A binder for this site on an IPT/TIG domain-containing protein from Gemmatimonadota faces a mixed surface. Valines and aromatic rings lie on strands among arginines and acidic residues, bordered by polar loops. Covering the nonpolar groups releases water, but any charge buried along with them needs a new partner.

Target sequence: MRRLGVLLLIGVLGACSDEGPVAGAGTLTATLTSPAGAEGAAVLTLFGDGLGAITAVGETEVHARTGDSSTRVVLVHPTGGSLSFAVAVADTTSPPTWVLEDVAGPDDVLRGDLSGYGVEFAR

The starting binder is an antibody Fv: VH: EVQLVESGPSLVKPSQTLSLTCSVTGDSVTSRSWNWIRKFPGNKLEFMGYIARNGFALYKPSLKSRISITRDTSKNQYFLQLNSVTAEDTATYYCARAEFYFEHLAAYMDYWGQGTSVTVSS VL: DIQMTQTTSSLSASLGDGITISCRASQDIDDDVNWYQQKPDGTVKLLIYYASNLQSGVPSRFSGSGSGTDYSLTISNLEQEDIATYFCQQYLDYVTTFGGGTKLEIK

Computed backbone of the complex, before any changes:
Amino acid sequence: MRRLGVLLLIGVLGACSDEGPVAGAGTLTATLTSPAGAEGAAVLTLFGDGLGAITAVGETEVHARTGDSSTRVVLVHPTGGSLSFAVAVADTTSPPTWVLEDVAGPDDVLRGDLSGYGVEFAR
Amino acid sequence: EVQLVESGPSLVKPSQTLSLTCSVTGDSVTSRSWNWIRKFPGNKLEFMGYIARNGFALYKPSLKSRISITRDTSKNQYFLQLNSVTAEDTATYYCARAEFYFEHLAAYMDYWGQGTSVTVSS
Amino acid sequence: DIQMTQTTSSLSASLGDGITISCRASQDIDDDVNWYQQKPDGTVKLLIYYASNLQSGVPSRFSGSGSGTDYSLTISNLEQEDIATYFCQQYLDYVTTFGGGTKLEIK
Repeated sequence: MRRLGVLLLIGVLGACSDEGPVAGAGTLTATLTSPAGAEGAAVLTLFGDGLGAITAVGETEVHARTGDSSTRVVLVHPTGGSLSFAVAVADTTSPPTWVLEDVAGPDDVLRGDLSGYGVEFAR
Repeated sequence: EVQLVESGPSLVKPSQTLSLTCSVTGDSVTSRSWNWIRKFPGNKLEFMGYIARNGFALYKPSLKSRISITRDTSKNQYFLQLNSVTAEDTATYYCARAEFYFEHLAAYMDYWGQGTSVTVSS
Repeated sequence: DIQMTQTTSSLSASLGDGITISCRASQDIDDDVNWYQQKPDGTVKLLIYYASNLQSGVPSRFSGSGSGTDYSLTISNLEQEDIATYFCQQYLDYVTTFGGGTKLEIK
């Protein structure tokens, strides 16, 4: 009985710690992080092997063109807000690499400096 | 009018680092993406890499281990460093601005520098 | 990498003629092709973007066409200033690649 009790405790603790990223194919949600908060549009280039479908999240409209090893993505928020999209990947522990090509604010004016911008990926 | 001007050494010895500067006028180096392209003897053009508006650079994979592209926003310039050069790096080097055609998410290079010739030789 | 092939490396024509320069991609590039002119002095100029769109300030005697893997640049009513080397470029992928160039000479 002690061996069964120890296994159950380890199993419960292991289950709690297994809430993190899981290797293998799946979908990641990408969100633009903006120093200004709300944005109207953004253009990204994503790269890496095994990039799959790009789909809309929330109010963000998404358009994508897939190349050989990269995908260009445009995000549009109809009224200004958080820009997000979903991307299918071969391994959810290995998010795509990316560069940010362009950002426009809610007034459709291009942002002058994008060095404070980033992209966060989550399951 | 947007103008790009390459500058740097015309002769570099093998194993040294090639360093080039692109000086931009008529536009901000932070308002677009900026490329380095080279043309080999025999007219072959090769994309080397670019620096995006967010300051991240992207490189042709075959060059990734020895290339660096950076910018100086206060001088409105961006730079190429190519380490460990060989005679095969002898080329004319161009800087070029990338622009996007948003209707189709297409890209193109609408302004180019005049090019600077670099010879790698002992 | 996507390979771009211009099989004609040089081409000779007379003033007032029309010519066509061909470019072939190693795979379907979905019209993501651009055309550039490099003058003898080294100056490079964008002519056509996304297969058929004429860049601002480029004369209407230049046109682009094609689809899939096969694309063309047409120059009608050739003028002396058209002496140059012409390059196609695919930009479907971030590792953009260029054709080998076609040098145009005017007799």

Residues are numbered sequentially along each chain, without an antibody numbering scheme. All structures here are modelled, and every statement about binding is a prediction drawn from them rather than a measurement. Each mutant is built on and compared with the reference, the best design so far, which is initially the starting Fv.

## Heavy-chain S33H and N54R

With heavy-chain S33H and N54R, predicted affinity is maintained, and the reference stays. In CDR-H1, H33 exchanges serine's hydrogen bond to target E101 for one to D102. In CDR-H2, R54 reaches target W98 and bonds to the backbone of Y117 instead of L100. Nearby contacts with target V99 and G112 lapse, so gains and losses may cancel.

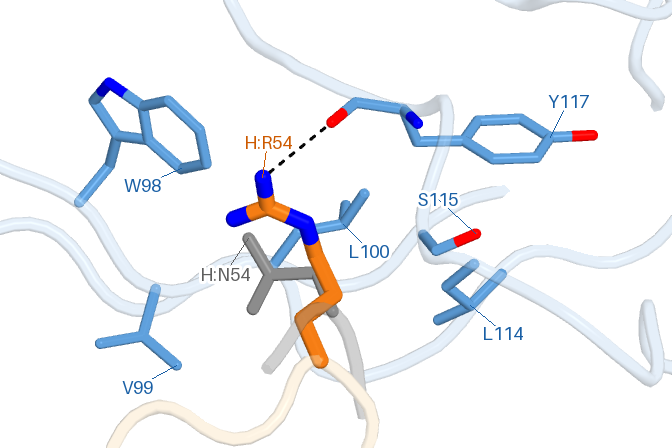
Heavy-chain N54R near target W98, L100, L114 and Y117, with the old side chain gray, the new one orange and target residues blue. Each close-up shows one of several predicted models, with close polar atoms joined by dashes; the text follows the consensus of the predictions, so the two can differ.

## Light-chain D30S and Y91F

The light-chain D30S and Y91F mutant is expected to bind about as well as the reference and is set aside. S30 gives up a salt bridge to target R65, but both positions keep their backbone hydrogen bonds, to target R65 and R72 respectively. Neither the lost charge nor the lost hydroxyl appears essential.

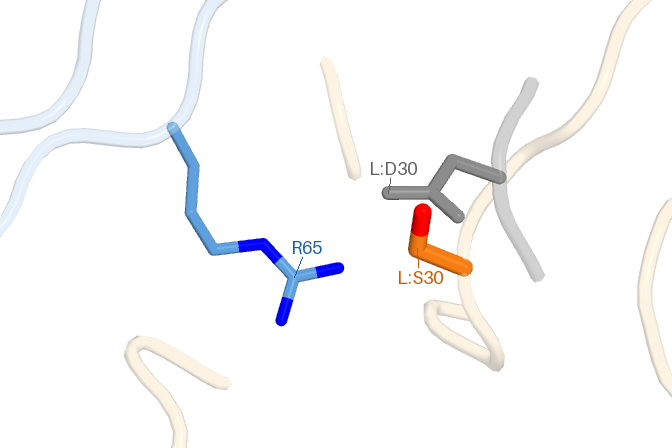
Light-chain D30S beside target R65.

## Heavy-chain N54I and light-chain D93Y

Weaker binding is computed for heavy-chain N54I with light-chain D93Y, and both are dropped. In the reference, N54 bonds to the backbone of target L100, while D93 in CDR-L3 forms a hydrogen-bond network with target D68, S69 and S70. The mutant yields no reliable bound structure, so damage to these polar contacts is only a plausible explanation.

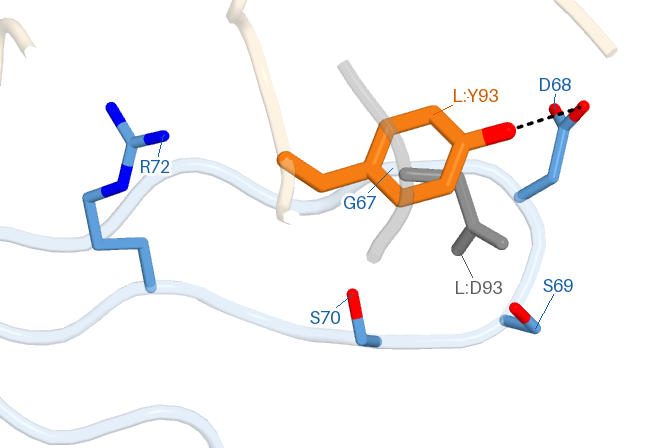
Light-chain D93Y with target G67 to S70 and R72.

## Heavy-chain A57T and F102W

The mutant carrying heavy-chain A57T and F102W is predicted to bind more tightly and becomes the reference. In CDR-H3, F102 touches target V43 and D102; tryptophan extends this to A41, A42, V74 and L110 and hydrogen-bonds to D102. An indole suits a nonpolar patch bordered by a carboxylate. T57 only grazes target V99, making W102 the likelier contributor, although the mutations are not separated.

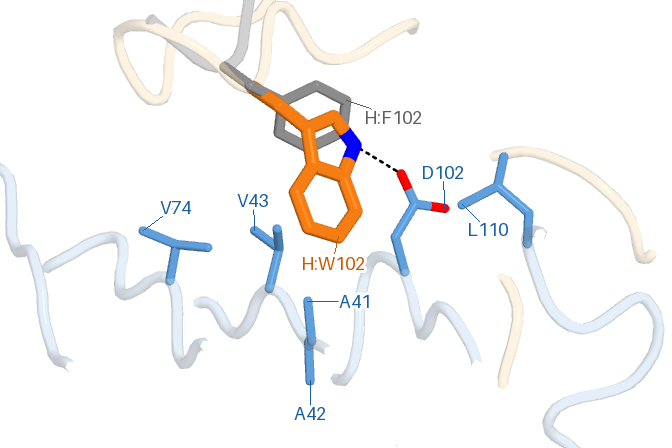
Heavy-chain F102W among target A41, A42, V43, V74, D102 and L110.

## Heavy-chain F56Q and L105H

With heavy-chain F56Q and L105H, predicted affinity improves, and both are carried forward. Q56 retains phenylalanine's contacts with target W98 and V99 and adds hydrogen bonds to the backbone of W98 and L100, which an amide can make and a phenyl ring cannot. H105 gains target H63 and loses V43 and A64, while keeping its backbone bond to R72.

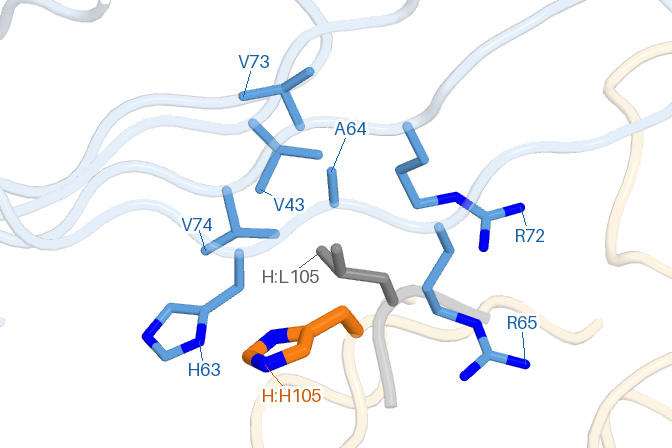
Heavy-chain L105H near target V43, H63, R65, R72 and V74.

## Heavy-chain L58F and W102L

Against the reference, the heavy-chain L58F and W102L mutant is expected to bind far more weakly and is discarded. L102 only brushes target V43 and V74, losing the indole's contacts with A41 and D102. F58 keeps target F47 but loses V99. Leucine is probably too small to cover the patch, though added bulk at position 58 may also contribute.

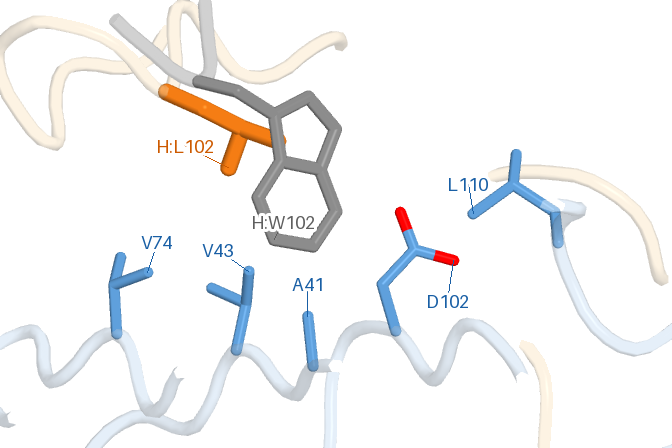
Heavy-chain W102L with target A41, V43, V74, D102 and L110.

## Heavy-chain L58I and H105L

Essentially unaltered binding is computed for heavy-chain L58I and H105L, so the reference stands. I58 meets target F47 and V99 just as leucine does. L105 trades target H63 for a broader nonpolar contact that includes V43, A64 and V73. This tolerated reversion suggests that Q56 accounts for more of the earlier gain than H105.

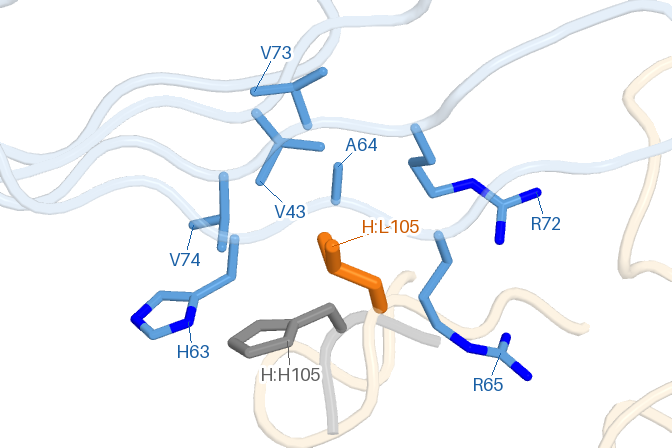
Heavy-chain H105L near target V43, H63, A64, R65 and R72 to V74.

## Heavy-chain Y50F and L58F

The heavy-chain Y50F and L58F mutant is predicted to bind much less tightly and is not kept. Without its hydroxyl, residue 50 in CDR-H2 still touches target V99 but loses its hydrogen bond and packing with E101, possibly leaving that carboxylate poorly satisfied. F58 preserves leucine's contacts with target F47 and V99. Still, L58F now features in both large losses and cannot be cleared.

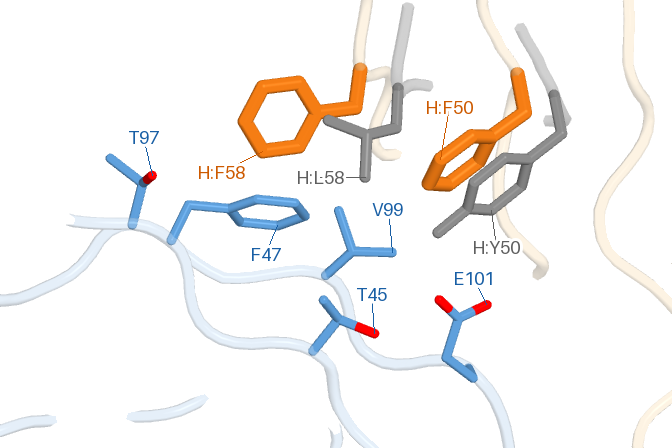
Heavy-chain Y50F and L58F with target T45, F47, V99 and E101.

## Light-chain D93G and Y94W

With light-chain D93G and Y94W, predicted affinity worsens, and the reference is unchanged. Glycine abandons the aspartate's hydrogen bonds to target D68, S69 and S70. W94 reaches target F47 and S69, and its backbone bonds to D68 in place of S70. These new contacts apparently cannot replace a carboxylate that gathers the loop's backbone amides and serine hydroxyls.

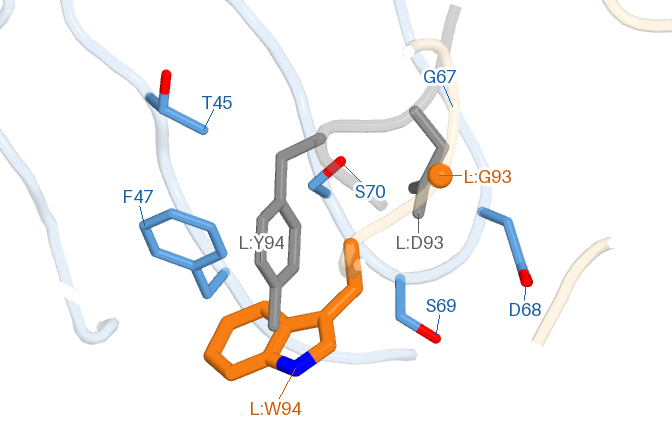
Light-chain D93G and Y94W beside target F47 and G67 to S70.

## Heavy-chain L58A and light-chain Y94H

The mutant with heavy-chain L58A and light-chain Y94H is expected to bind more tightly and takes over as the reference. A58 releases target V99 but still touches F47. H94 keeps tyrosine's backbone bond to target S70, adds hydrogen bonds to S69 and S70, and meets F47. Since both residues adjoin F47, the smaller alanine may leave room for the ring to settle.

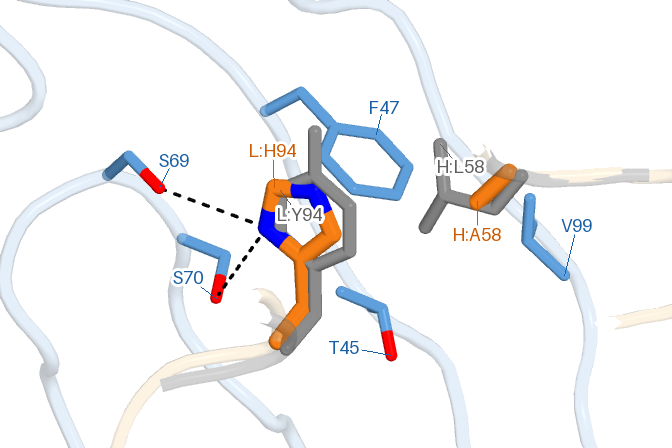
Light-chain Y94H and heavy-chain L58A with target F47, S69, S70 and V99.

## Heavy-chain A107F and light-chain H94F

Tighter binding is computed for heavy-chain A107F with light-chain H94F, and this mutant becomes the reference. In CDR-H3, where alanine scarcely reaches target R72, F107 lies against R72 and E101. F94 forgoes histidine's side-chain hydrogen bonds but keeps its contacts with target F47 and S70. Those bonds thus seem dispensable, perhaps because a nonpolar ring pairs better with F47.

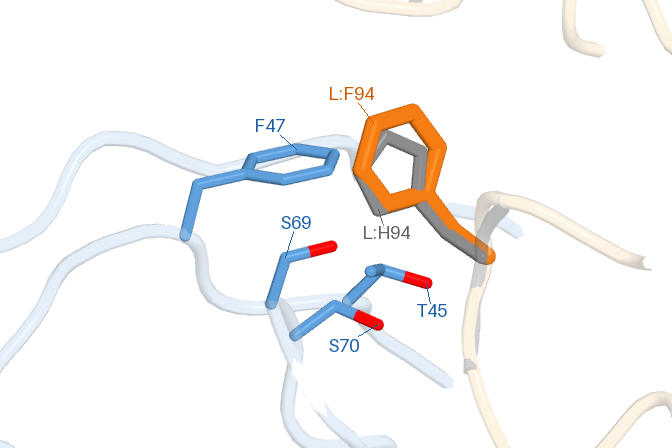
Light-chain H94F near target T45, F47, S69 and S70.

## Heavy-chain Y50W and light-chain D93E

The mutant carrying heavy-chain Y50W and light-chain D93E is predicted to bind far less tightly and is rejected. W50 covers target V99 and E101 but lacks the hydrogen bond to E101. The longer E93 retains most of the loop network, yet loses the bond to the target S70 backbone and brings its charge near D68. Either mutation could be responsible.

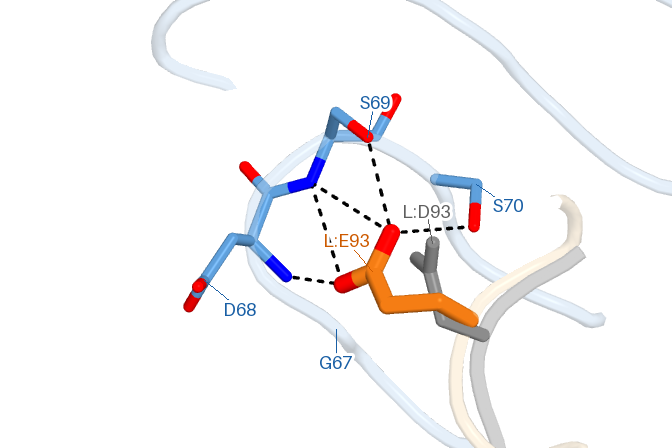
Light-chain D93E beside target G67, D68, S69 and S70.

## Heavy-chain Q56W and light-chain F94L

With heavy-chain Q56W and light-chain F94L, predicted affinity falls, and neither is retained. W56 touches only target W98, forfeiting V99 and glutamine's bonds to the backbone. L94 keeps target F47 and its backbone bond to S70, while its side chain moves from S70 to T45. The loss fits a preference for an amide at 56, a ring at 94, or both.

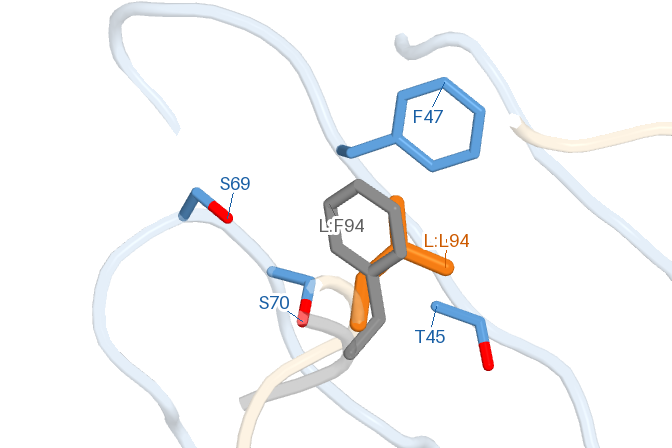
Light-chain F94L near target T45, F47, S69 and S70.

## Heavy-chain S33I and Y101S

The heavy-chain S33I and Y101S mutant is expected to match the reference in binding and is not adopted. I33 rests against target E101, which serine now hardly reaches, but a hydrocarbon offers little to a carboxylate. Heavy-chain residue 101 makes no persistent target contact as either tyrosine or serine, consistent with its tolerance of change.

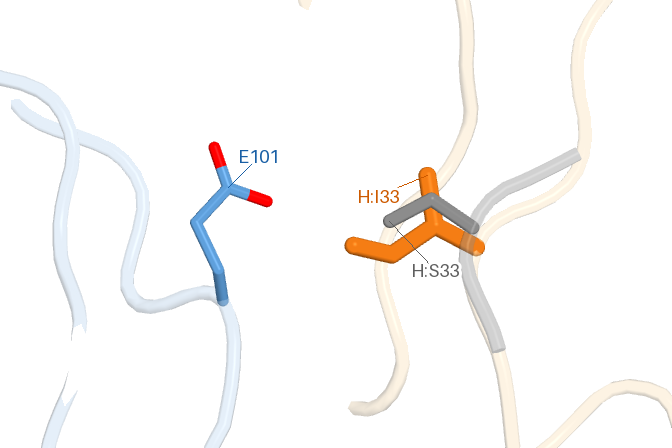
Heavy-chain S33I beside target E101.

## Light-chain D30A and Y91P

Little change in binding is computed for light-chain D30A and Y91P, and the reference remains. The salt bridge from position 30 to target R65 disappears again, while the backbone bonds to target R65 and R72 survive, even with proline at 91. Both positions seem to act through their main chain, and light-chain D32 may suffice to balance the arginines.

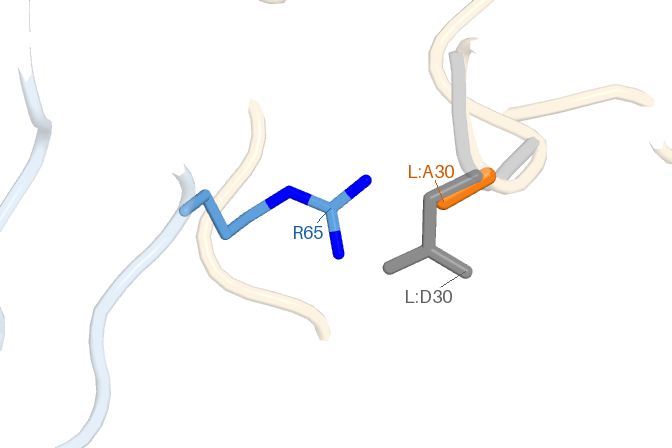
Light-chain D30A beside target R65.

## Heavy-chain W102N and H105E

The heavy-chain W102N and H105E mutant is predicted to bind less tightly and is dropped. N102 holds no lasting contact where tryptophan covers target A41, V43, D102 and L110. E105 keeps only target V74, losing H63 and the backbone bond to R72, and forms no salt bridge with the nearby arginines. Polar replacements seem poorly suited to this valine-rich surface.

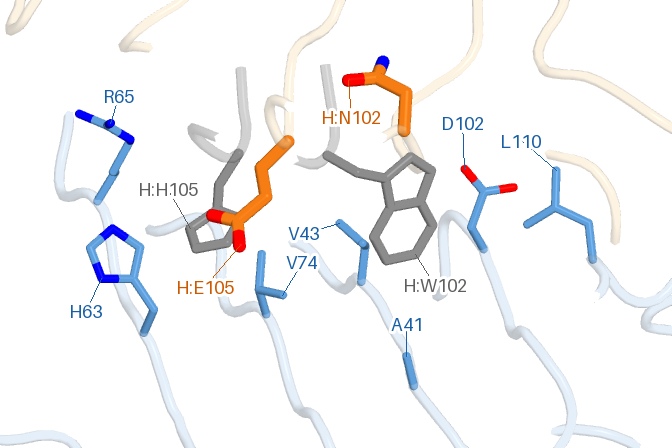
Heavy-chain W102N and H105E with target A41, V43, H63, V74, D102 and L110.

## Heavy-chain F107S and light-chain L92I

With heavy-chain F107S and light-chain L92I, predicted affinity holds, and the reference is kept. S107 loses target E101 and only skims R72, while I92 retains target T66 but loses R65 and G67. The contacts do not explain why these losses cost so little. The result does suggest that light-chain F94 matters more than heavy-chain F107 in their joint gain.

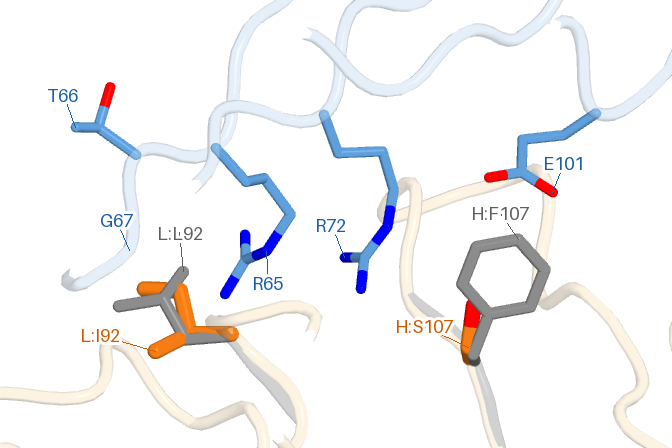
Heavy-chain F107S and light-chain L92I with target R65 to G67, R72 and E101.

## The resulting design

The best design overall carries heavy-chain F56Q, A57T, L58A, F102W, L105H and A107F with light-chain Y94F. Its interface is modelled with confidence, and it is predicted to bind far more tightly than the starting Fv.

Its sequence is: VH: EVQLVESGPSLVKPSQTLSLTCSVTGDSVTSRSWNWIRKFPGNKLEFMGYIARNGQTAYKPSLKSRISITRDTSKNQYFLQLNSVTAEDTATYYCARAEFYWEHHAFYMDYWGQGTSVTVSS VL: DIQMTQTTSSLSASLGDGITISCRASQDIDDDVNWYQQKPDGTVKLLIYYASNLQSGVPSRFSGSGSGTDYSLTISNLEQEDIATYFCQQYLDFVTTFGGGTKLEIK

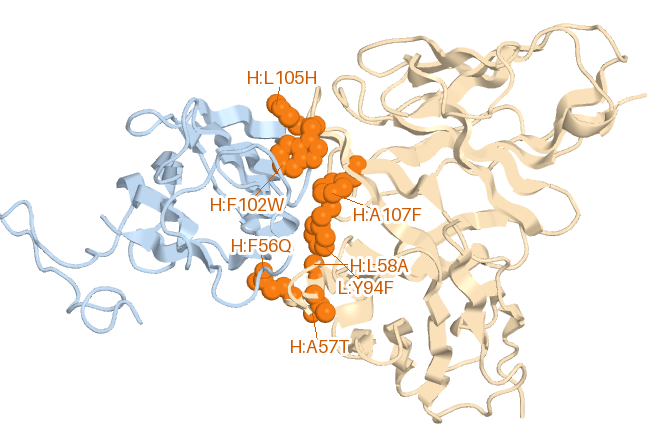
The final complex, with the target pale blue, the binder pale orange and side chains that differ from the start as orange spheres.

## What the target asks of a binder

Because the mutations come in pairs, preferences at single positions remain inferences. On the nonpolar surfaces, the predictions favor tryptophan at heavy-chain 102 over target A41, V43 and L110, and histidine or leucine at heavy-chain 105 against V74. Around target F47, they favor phenylalanine at light-chain 94 together with alanine at heavy-chain 58.

At the polar groups, they favor precisely placed partners: tyrosine at heavy-chain 50 for target E101, glutamine at heavy-chain 56 for the backbone of W98 and L100, and aspartate at light-chain 93 for the loop from D68 to S70. Heavy-chain R53 and light-chain D32 form salt bridges with target D102 and with R65 and R72 respectively, but are never varied. Heavy-chain 33, 101 and 107 and light-chain 30, 91 and 92 appear tolerant.

The predictions argue against removing the hydroxyl at heavy-chain 50, placing an aromatic ring at heavy-chain 56 or 58, shrinking heavy-chain 102 or making heavy-chain 105 acidic. They also disfavor every replacement tried for light-chain D93, including glutamate, which preserves the charge but changes its reach.